Designing a minibinder against YgaJ

The target is the uncharacterized peptidase YgaJ from Bacillus subtilis.

Target sequence: MKQIIAMGGGGFSMEPDNLSLDQYILNQSKREQPRICFLPTASGDSQNYIQRFYHAFQTLDCVPSHLSLFKPPSSDLVSFVMEMDVIYVGGGNTRNLLVLWKEWGLDHILREAWKNGVVVAGISAGAICWFEEGVTDSAGPLTSLKSLGFLQGSFCPHYDGEKDRRPAYHQLISNKFLCSGYAADDGAALHFINDQLFQTVSSRSGAKAYRVMMAEHEIAEIPLPVKYLG

Starting binder sequence: SDAEELDKYIRDMEAILRYLAEQEDEYQALRADRRASGELDDDAERQYEEDIKEVQRLQRKFQRRLRDDRRRKQ

Modelled complex:
Amino acid sequence: MKQIIAMGGGGFSMEPDNLSLDQYILNQSKREQPRICFLPTASGDSQNYIQRFYHAFQTLDCVPSHLSLFKPPSSDLVSFVMEMDVIYVGGGNTRNLLVLWKEWGLDHILREAWKNGVVVAGISAGAICWFEEGVTDSAGPLTSLKSLGFLQGSFCPHYDGEKDRRPAYHQLISNKFLCSGYAADDGAALHFINDQLFQTVSSRSGAKAYRVMMAEHEIAEIPLPVKYLG
Amino acid sequence: SDAEELDKYIRDMEAILRYLAEQEDEYQALRADRRASGELDDDAERQYEEDIKEVQRLQRKFQRRLRDDRRRKQ
Repeated sequence: MKQIIAMGGGGFSMEPDNLSLDQYILNQSKREQPRICFLPTASGDSQNYIQRFYHAFQTLDCVPSHLSLFKPPSSDLVSFVMEMDVIYVGGGNTRNLLVLWKEWGLDHILREAWKNGVVVAGISAGAICWFEEGVTDSAGPLTSLKSLGFLQGSFCPHYDGEKDRRPAYHQLISNKFLCSGYAADDGAALHFINDQLFQTVSSRSGAKAYRVMMAEHEIAEIPLPVKYLG
Repeated sequence: SDAEELDKYIRDMEAILRYLAEQEDEYQALRADRRASGELDDDAERQYEEDIKEVQRLQRKFQRRLRDDRRRKQ
């Protein structure tokens, strides 16, 4: 069973006192104490970000670790990743994440892990990376970016949290610089099983997510049912 | 061609309408489950009602669009 959880925002990094999305991700593993690996690549392996990951996940029933491409934990990254139950990808610069992952072959390793039942999840850049395309500000202004394409379509995170996100996403789809896709507010997460949207959940009442599609000459923004976890 | 483009619009509109129907069914099922379990407060009820109304509004809008597109093809 292949699983991807794409967060628009929230989780330990934005809501350290509300770990409901982080716990939801852990619960998708069938292990009692999931082995979870944080990938801080998009932040340039920010030590503060890594510390916040451990601070949060050491309070949950799991075995936390992280993978730095600047100081790899093993010469055999395939074995290291394949031993994990959950991969959690942090936010930051999506373009830099993709370049580094491709150089190290980590993109191929993650695809095989996902196909073999490792739960892959992420926030912001770490959510965009799973789709064919996404909205990014990695080079300054909001623009389209090609990504790994584990999931069909595009993704726009922080949909309610950054005022320019929603208009930019609509414009990029209308102008055909992005394919149709999904958008998620801070605190909302899309859960895909076997390439299909299974469920949308949230850490905040009122957080929303949408299917965003081109309908002839206009955008159809279809609200998705969201299950509040609190 | 214009004819091929109109055929694509009709197919896309039919797919969107199927998707909207599925979303309405999912909304109703989730709301019913939360009501039965006693886990649905007034704010969540209101939010579901607003979202269902929006889905239904989109259904009516795109049903009209599909009829117009089919008429233009004939």

Every structure and binding effect described here is predicted by computation, not measured.

1. Problem: Binder D12 has no steady partner, E26 grazes target P225, and Y27 lies along target P223–P225, hydrogen-bonding to the backbone. What do D12E, E26A and Y27H do? Solution: They bring a predicted gain, and this variant becomes the incumbent, the design that receives the next edits. H27 keeps the packing and one backbone bond, to P223. E12 brushes target E216, and binder L30 settles against target V226 and K227. That added packing may explain the gain, though no edit is isolated.

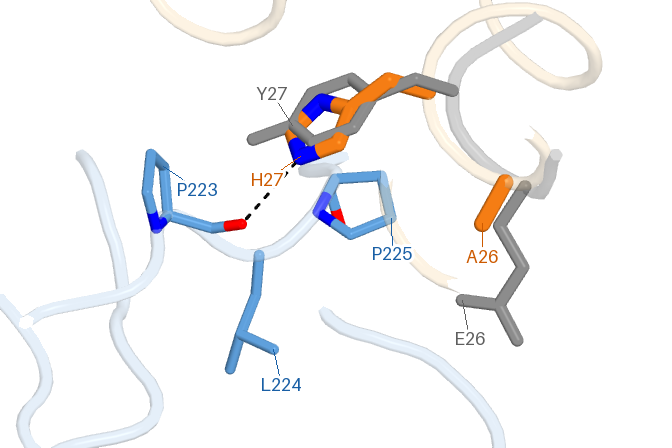
Y27H and E26A beside target P223, L224 and P225, with old side chains gray, new ones orange and target residues blue. Throughout, dashed lines are the polar contacts of just the one model drawn; the text follows the consensus of the predictions, so the two can differ.

2. Problem: Binder A15 lacks a steady contact, Y19 rests on target R211 and I222, and Y48 hydrogen-bonds to the target's V226 backbone. How do A15E, Y19F and Y48F fare? Solution: Predicted affinity is about the same, so the incumbent stays. E15 and F48 find no lasting partner, while F19 adds target L224. The extra nonpolar contact may offset the lost hydrogen bond.

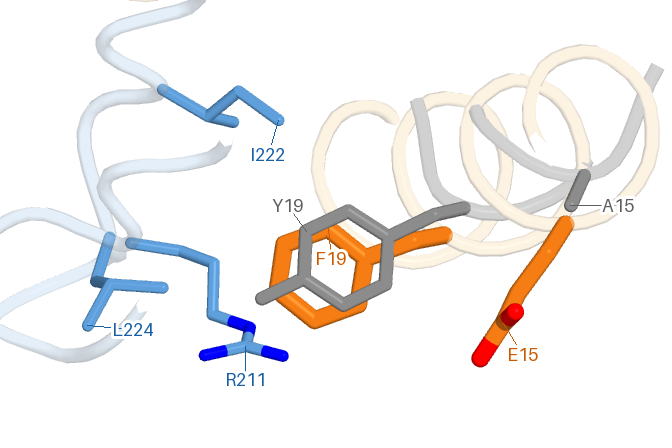
Y19F and A15E with target R211, I222 and L224.

3. Problem: Binder A15 is unengaged, Q23 touches target I222, and R65 forms salt bridges with target E216 and E218. What follows from A15E, Q23M and R65K? Solution: The calculation slightly favors them, and all are kept. E15 meets target M213, M23 lies against I222, and K65 touches E218 without either bridge. Methionine plausibly suits the nonpolar I222 better than glutamine does.

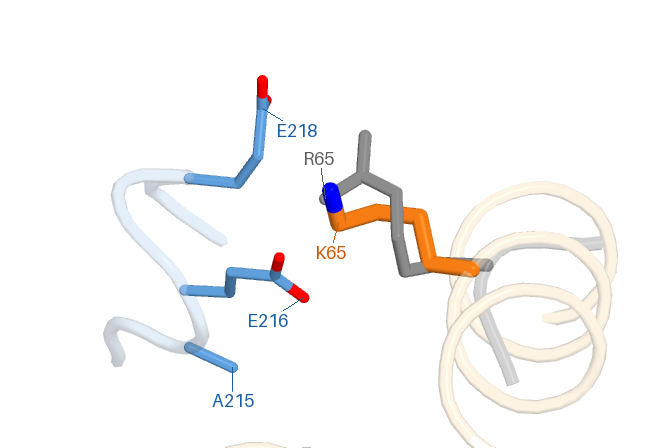
R65K near target A215, E216 and E218.

4. Problem: Binder Y19 covers target R211, M213 and I222. Q47 grazes target K208, while D51 forms a salt bridge with it and touches target P223. What about Y19F, Q47N and D51N? Solution: Predicted binding hardly moves, and the incumbent stands. F19 adds target L224, N47 skims target S205 and G206, and N51 retains only P223. Either the bridge contributes little or new packing compensates.

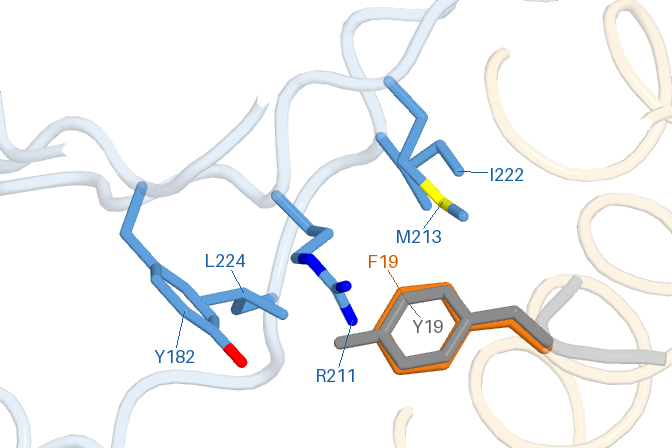
Y19F among target R211, M213, I222 and L224.

5. Problem: Binder Y9 touches target E216 and hydrogen-bonds to target H217, M23 meets target I222, and D69 sits near the similarly charged E216. How do Y9R, M23W and D69Y compare? Solution: The predicted loss is large, and the edits are dropped. R9 keeps the hydrogen bond and adds a salt bridge to E216, which Y69 also touches. W23 leaves I222 for target L197, L224 and P225. The bulky indole may shift the first helix, bringing binder E5 and E12 close to E216's negative charge.

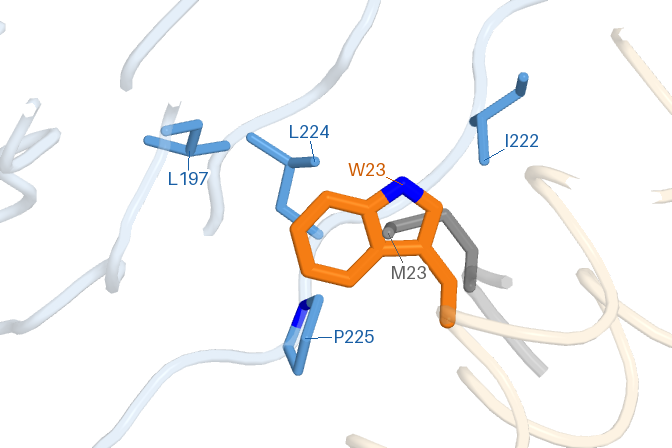
M23W with target L197, I222, L224 and P225.

6. Problem: Binder Y9 engages target E216 and H217, while A26 and V55 rest on target P225 and P223, respectively. What is the effect of Y9T, A26F and V55F? Solution: This variant is predicted to impair binding and is set aside. T9 loses the H217 bond, F26 stays on P225, and F55 adds target I222. Large rings replacing small side chains may crowd the prolines, although the individual effects cannot be separated.

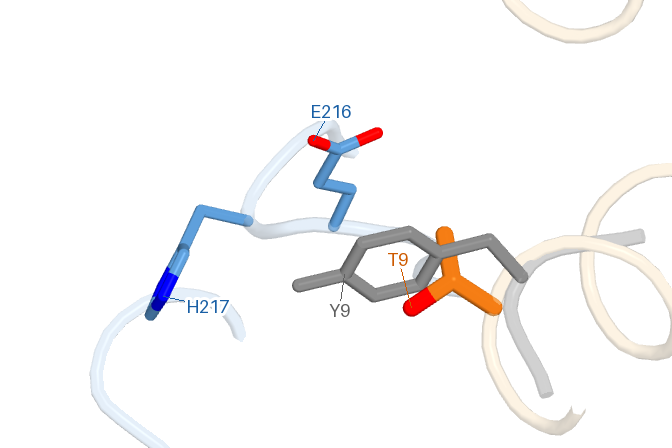
Y9T beside target E216 and H217.

7. Problem: Binder Y19 lies over target R211, M213 and I222, D51 pairs with target K208, and K65 touches target E218. What happens with Y19F, D51Y and K65L? Solution: The calculation finds little difference, leaving the incumbent in place. F19 again reaches target L224, Y51 trades the salt bridge for packing against K208, and L65 still meets E218. The hydrogen bonds from binder Y9 and E12 also disappear, suggesting that neither is indispensable.

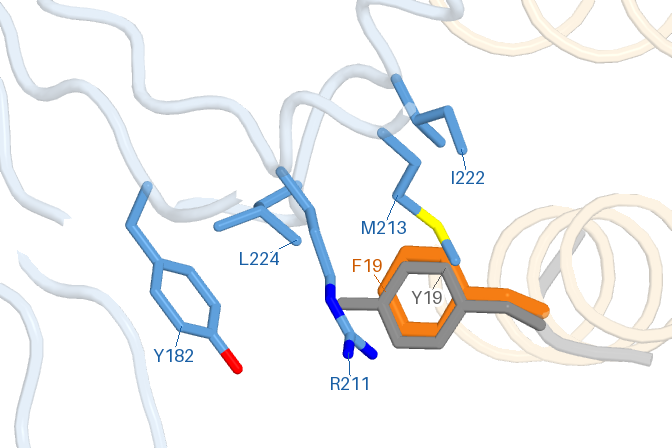
Y19F with target Y182, R211, M213, I222 and L224.

8. Problem: Binder Y19 contacts target R211, M213 and I222, R34 brushes target V226 and Y228, and Y48 bonds to the V226 backbone. What do Y19F, R34L and Y48F yield? Solution: They are predicted to boost binding slightly and are carried forward. F19 adds target L224, L34 leans on target K227, and F48 only grazes V226. Leucine may suit the hydrocarbon stretch of K227 better than a positive arginine would. Both phenylalanines appeared in the neutral variant 2, which points toward R34L, but the backgrounds differ.

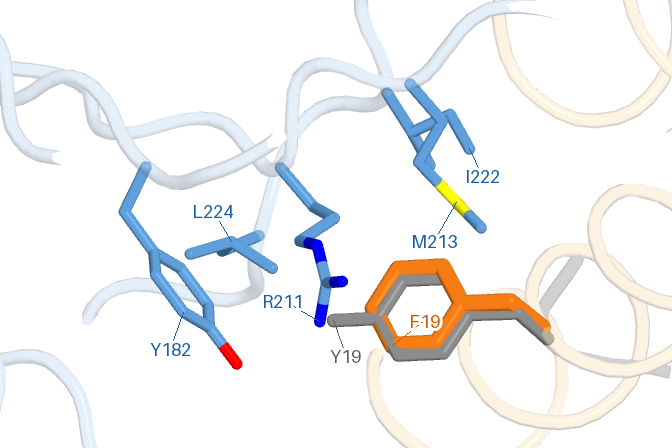
Y19F against target R211, M213, I222 and L224.

9. Problem: Binder M13 touches target E216, Q47 touches target K208, and D69 places a negative charge near E216. How do M13I, Q47N and D69V fare? Solution: Predicted affinity is essentially unchanged, and the incumbent remains. The new contacts are all faint: I13 with target A215, N47 with target S205, G206 and K208, and V69 with E216. Relief of repulsion may balance looser packing.

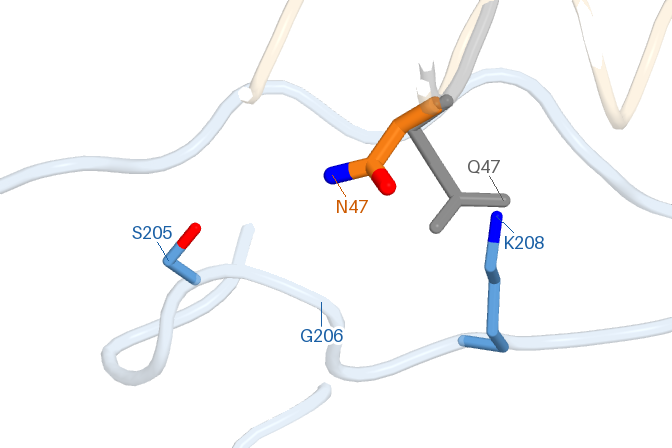
Q47N near target S205, G206 and K208.

10. Problem: Binder M13 meets target E216, R18 has no steady partner, and F48 skims target V226. What comes of M13I, R18A and F48V? Solution: The computed result is roughly a tie, so none is adopted. I13 lightly touches target A215 and E216, while A18 and V48 make no lasting contact. These positions probably bear little of the interface.

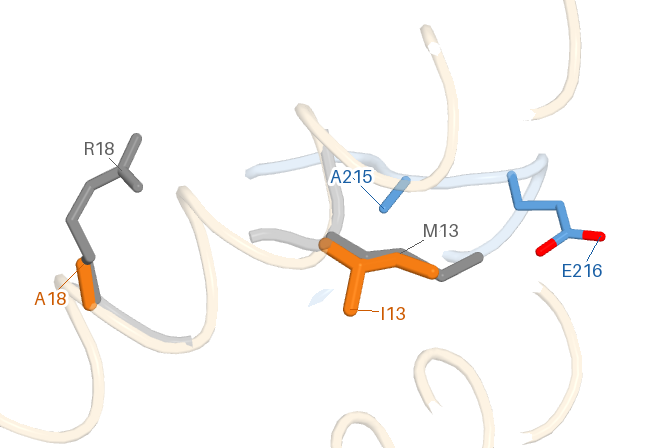
M13I and R18A with target A215 and E216.

11. Problem: Binder E12 touches target A215 and bonds to the target's E216 backbone, M23 rests on target I222, and F62 covers target E218 and A220. What do E12V, M23L and F62Y do? Solution: Predicted affinity is far lower, and the incumbent holds. V12 merely grazes target M214 and A215, L23 adds target L224, and Y62 exchanges E218 for A215. Binder I16 also loses A220. Valine cannot form the side-chain hydrogen bond, and tyrosine's hydroxyl may fit poorly beside the alanines, so the cost could be shared.

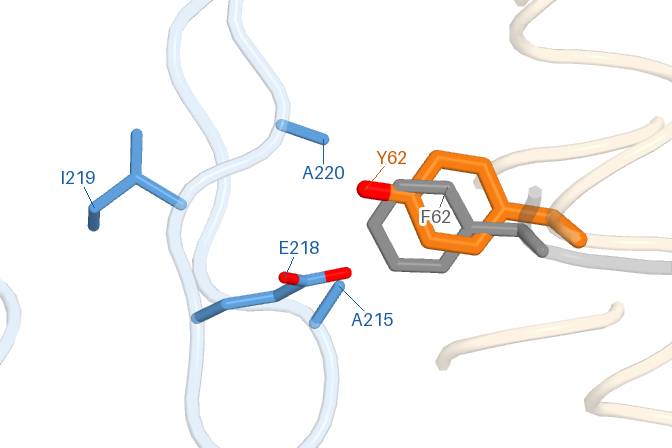
F62Y beside target A215, E218, I219 and A220.

12. Problem: Binder K8 lies near the similarly charged target K176, Y9 touches target E216, and I16 spans target M213, A215 and A220. What about K8E, Y9D and I16V? Solution: Predicted binding stays about level, and the edits are not kept. E8 has no steady partner, D9 puts negative charge against E216, and V16 retains only M213. Removing the lysine repulsion, plus new hydrogen bonds from binder E5 and Q47 to target H217 and G206, may offset these drawbacks.

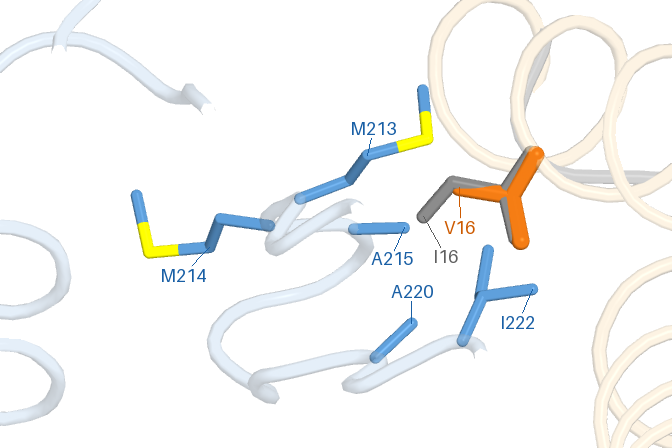
I16V with target M213, A215 and A220.

13. Problem: Binder M13 meets target E216, L30 lies along target P225–K227, and F62 sits on target E218 and A220. How do M13F, L30W and F62Y compare? Solution: The variant is disfavored by the calculation and discarded. F13 adds target A215 and W30 adds target Q199 and T200, but Y62 keeps only A220. Binder I16 loses A220 and F19 loses target M213, so added bulk may disturb the central packing. F62Y is again suspect, though never tested alone.

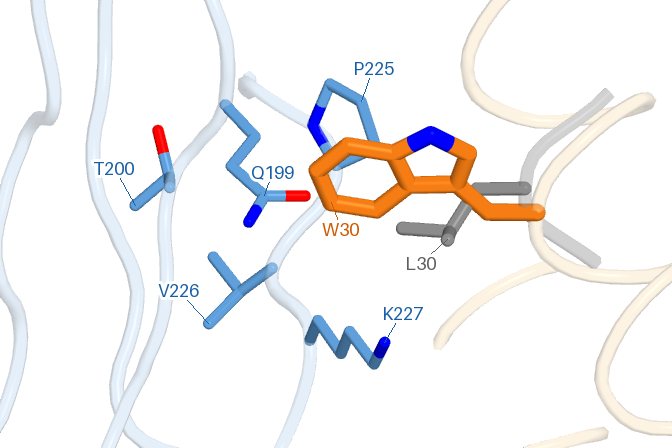
L30W among target Q199, T200, P225, V226 and K227.

14. Problem: Binder E15, L20 and K65 touch target M213, I222 and E218, respectively. What results from E15L, L20M and K65H? Solution: No clear change is predicted, and the incumbent is retained. L15 leaves M213, M20 preserves the I222 contact, and H65 only brushes E218. Methionine seems an adequate nonpolar substitute, and the other two contacts may matter little.

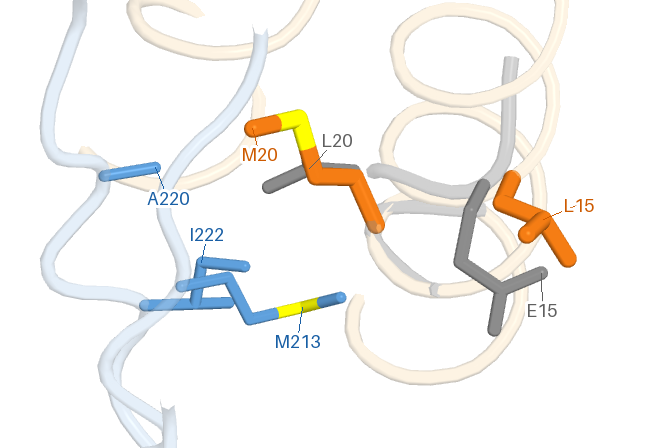
L20M and E15L with target M213, A220 and I222.

15. Problem: Binder F19 covers target R211, M213, I222 and L224, A26 touches target P225, and R72 forms a salt bridge with target E216. What follows from F19Q, A26I and R72H? Solution: They are predicted to diminish binding and are left out. Q19 keeps only M213, I26 remains on P225, and H72 loses the bridge. Removing the ring from a largely nonpolar patch is a likely cause, though the other edits may contribute.

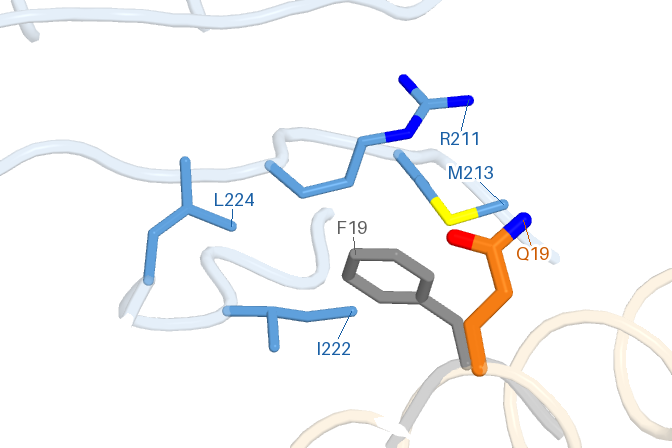
F19Q beside target R211, M213, I222 and L224.

The best design is variant 8, which carries D12E, A15E, Y19F, Q23M, E26A, Y27H, R34L, Y48F and R65K. It shows a large predicted gain over the start, and its interface is modelled with confidence.

Final binder sequence: SDAEELDKYIREMEEILRFLAEMEDAHQALRADLRASGELDDDAERQFEEDIKEVQRLQRKFQRKLRDDRRRKQ

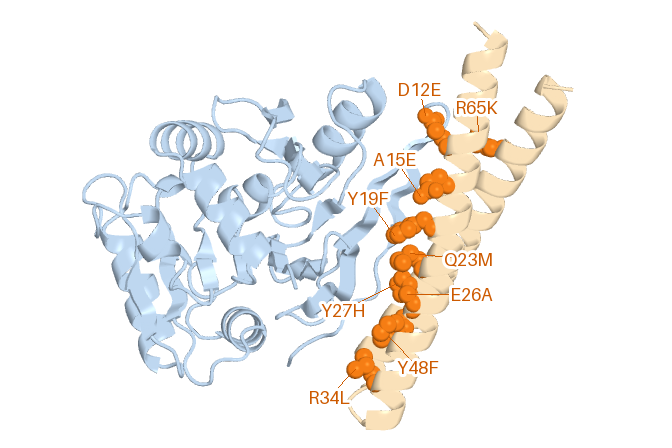
The final complex, with the target pale blue, the binder pale orange and side chains that differ from the start as orange spheres.

The predictions favor a closely fitted, mostly nonpolar face over target M213, A215, A220 and I222–K227. On the binder's first helix, that means an aromatic ring at 19, moderate hydrophobic side chains at 16, 20, 23, 30 and 34, and a small residue at 26, with E12 and H27 reaching the target backbone. On the second helix, V55, L58 and F62 complete the packing. Binder D51, K61 and R72 complement target K208, E218 and E216, although the D51 bridge appears replaceable.

The calculations disfavor combinations that put large rings at binder positions 13, 23, 26, 30 or 55, add a hydroxyl to F62, or replace F19 with glutamine or E12 with valine. Because the edits came in groups, each warning about a single position remains an inference.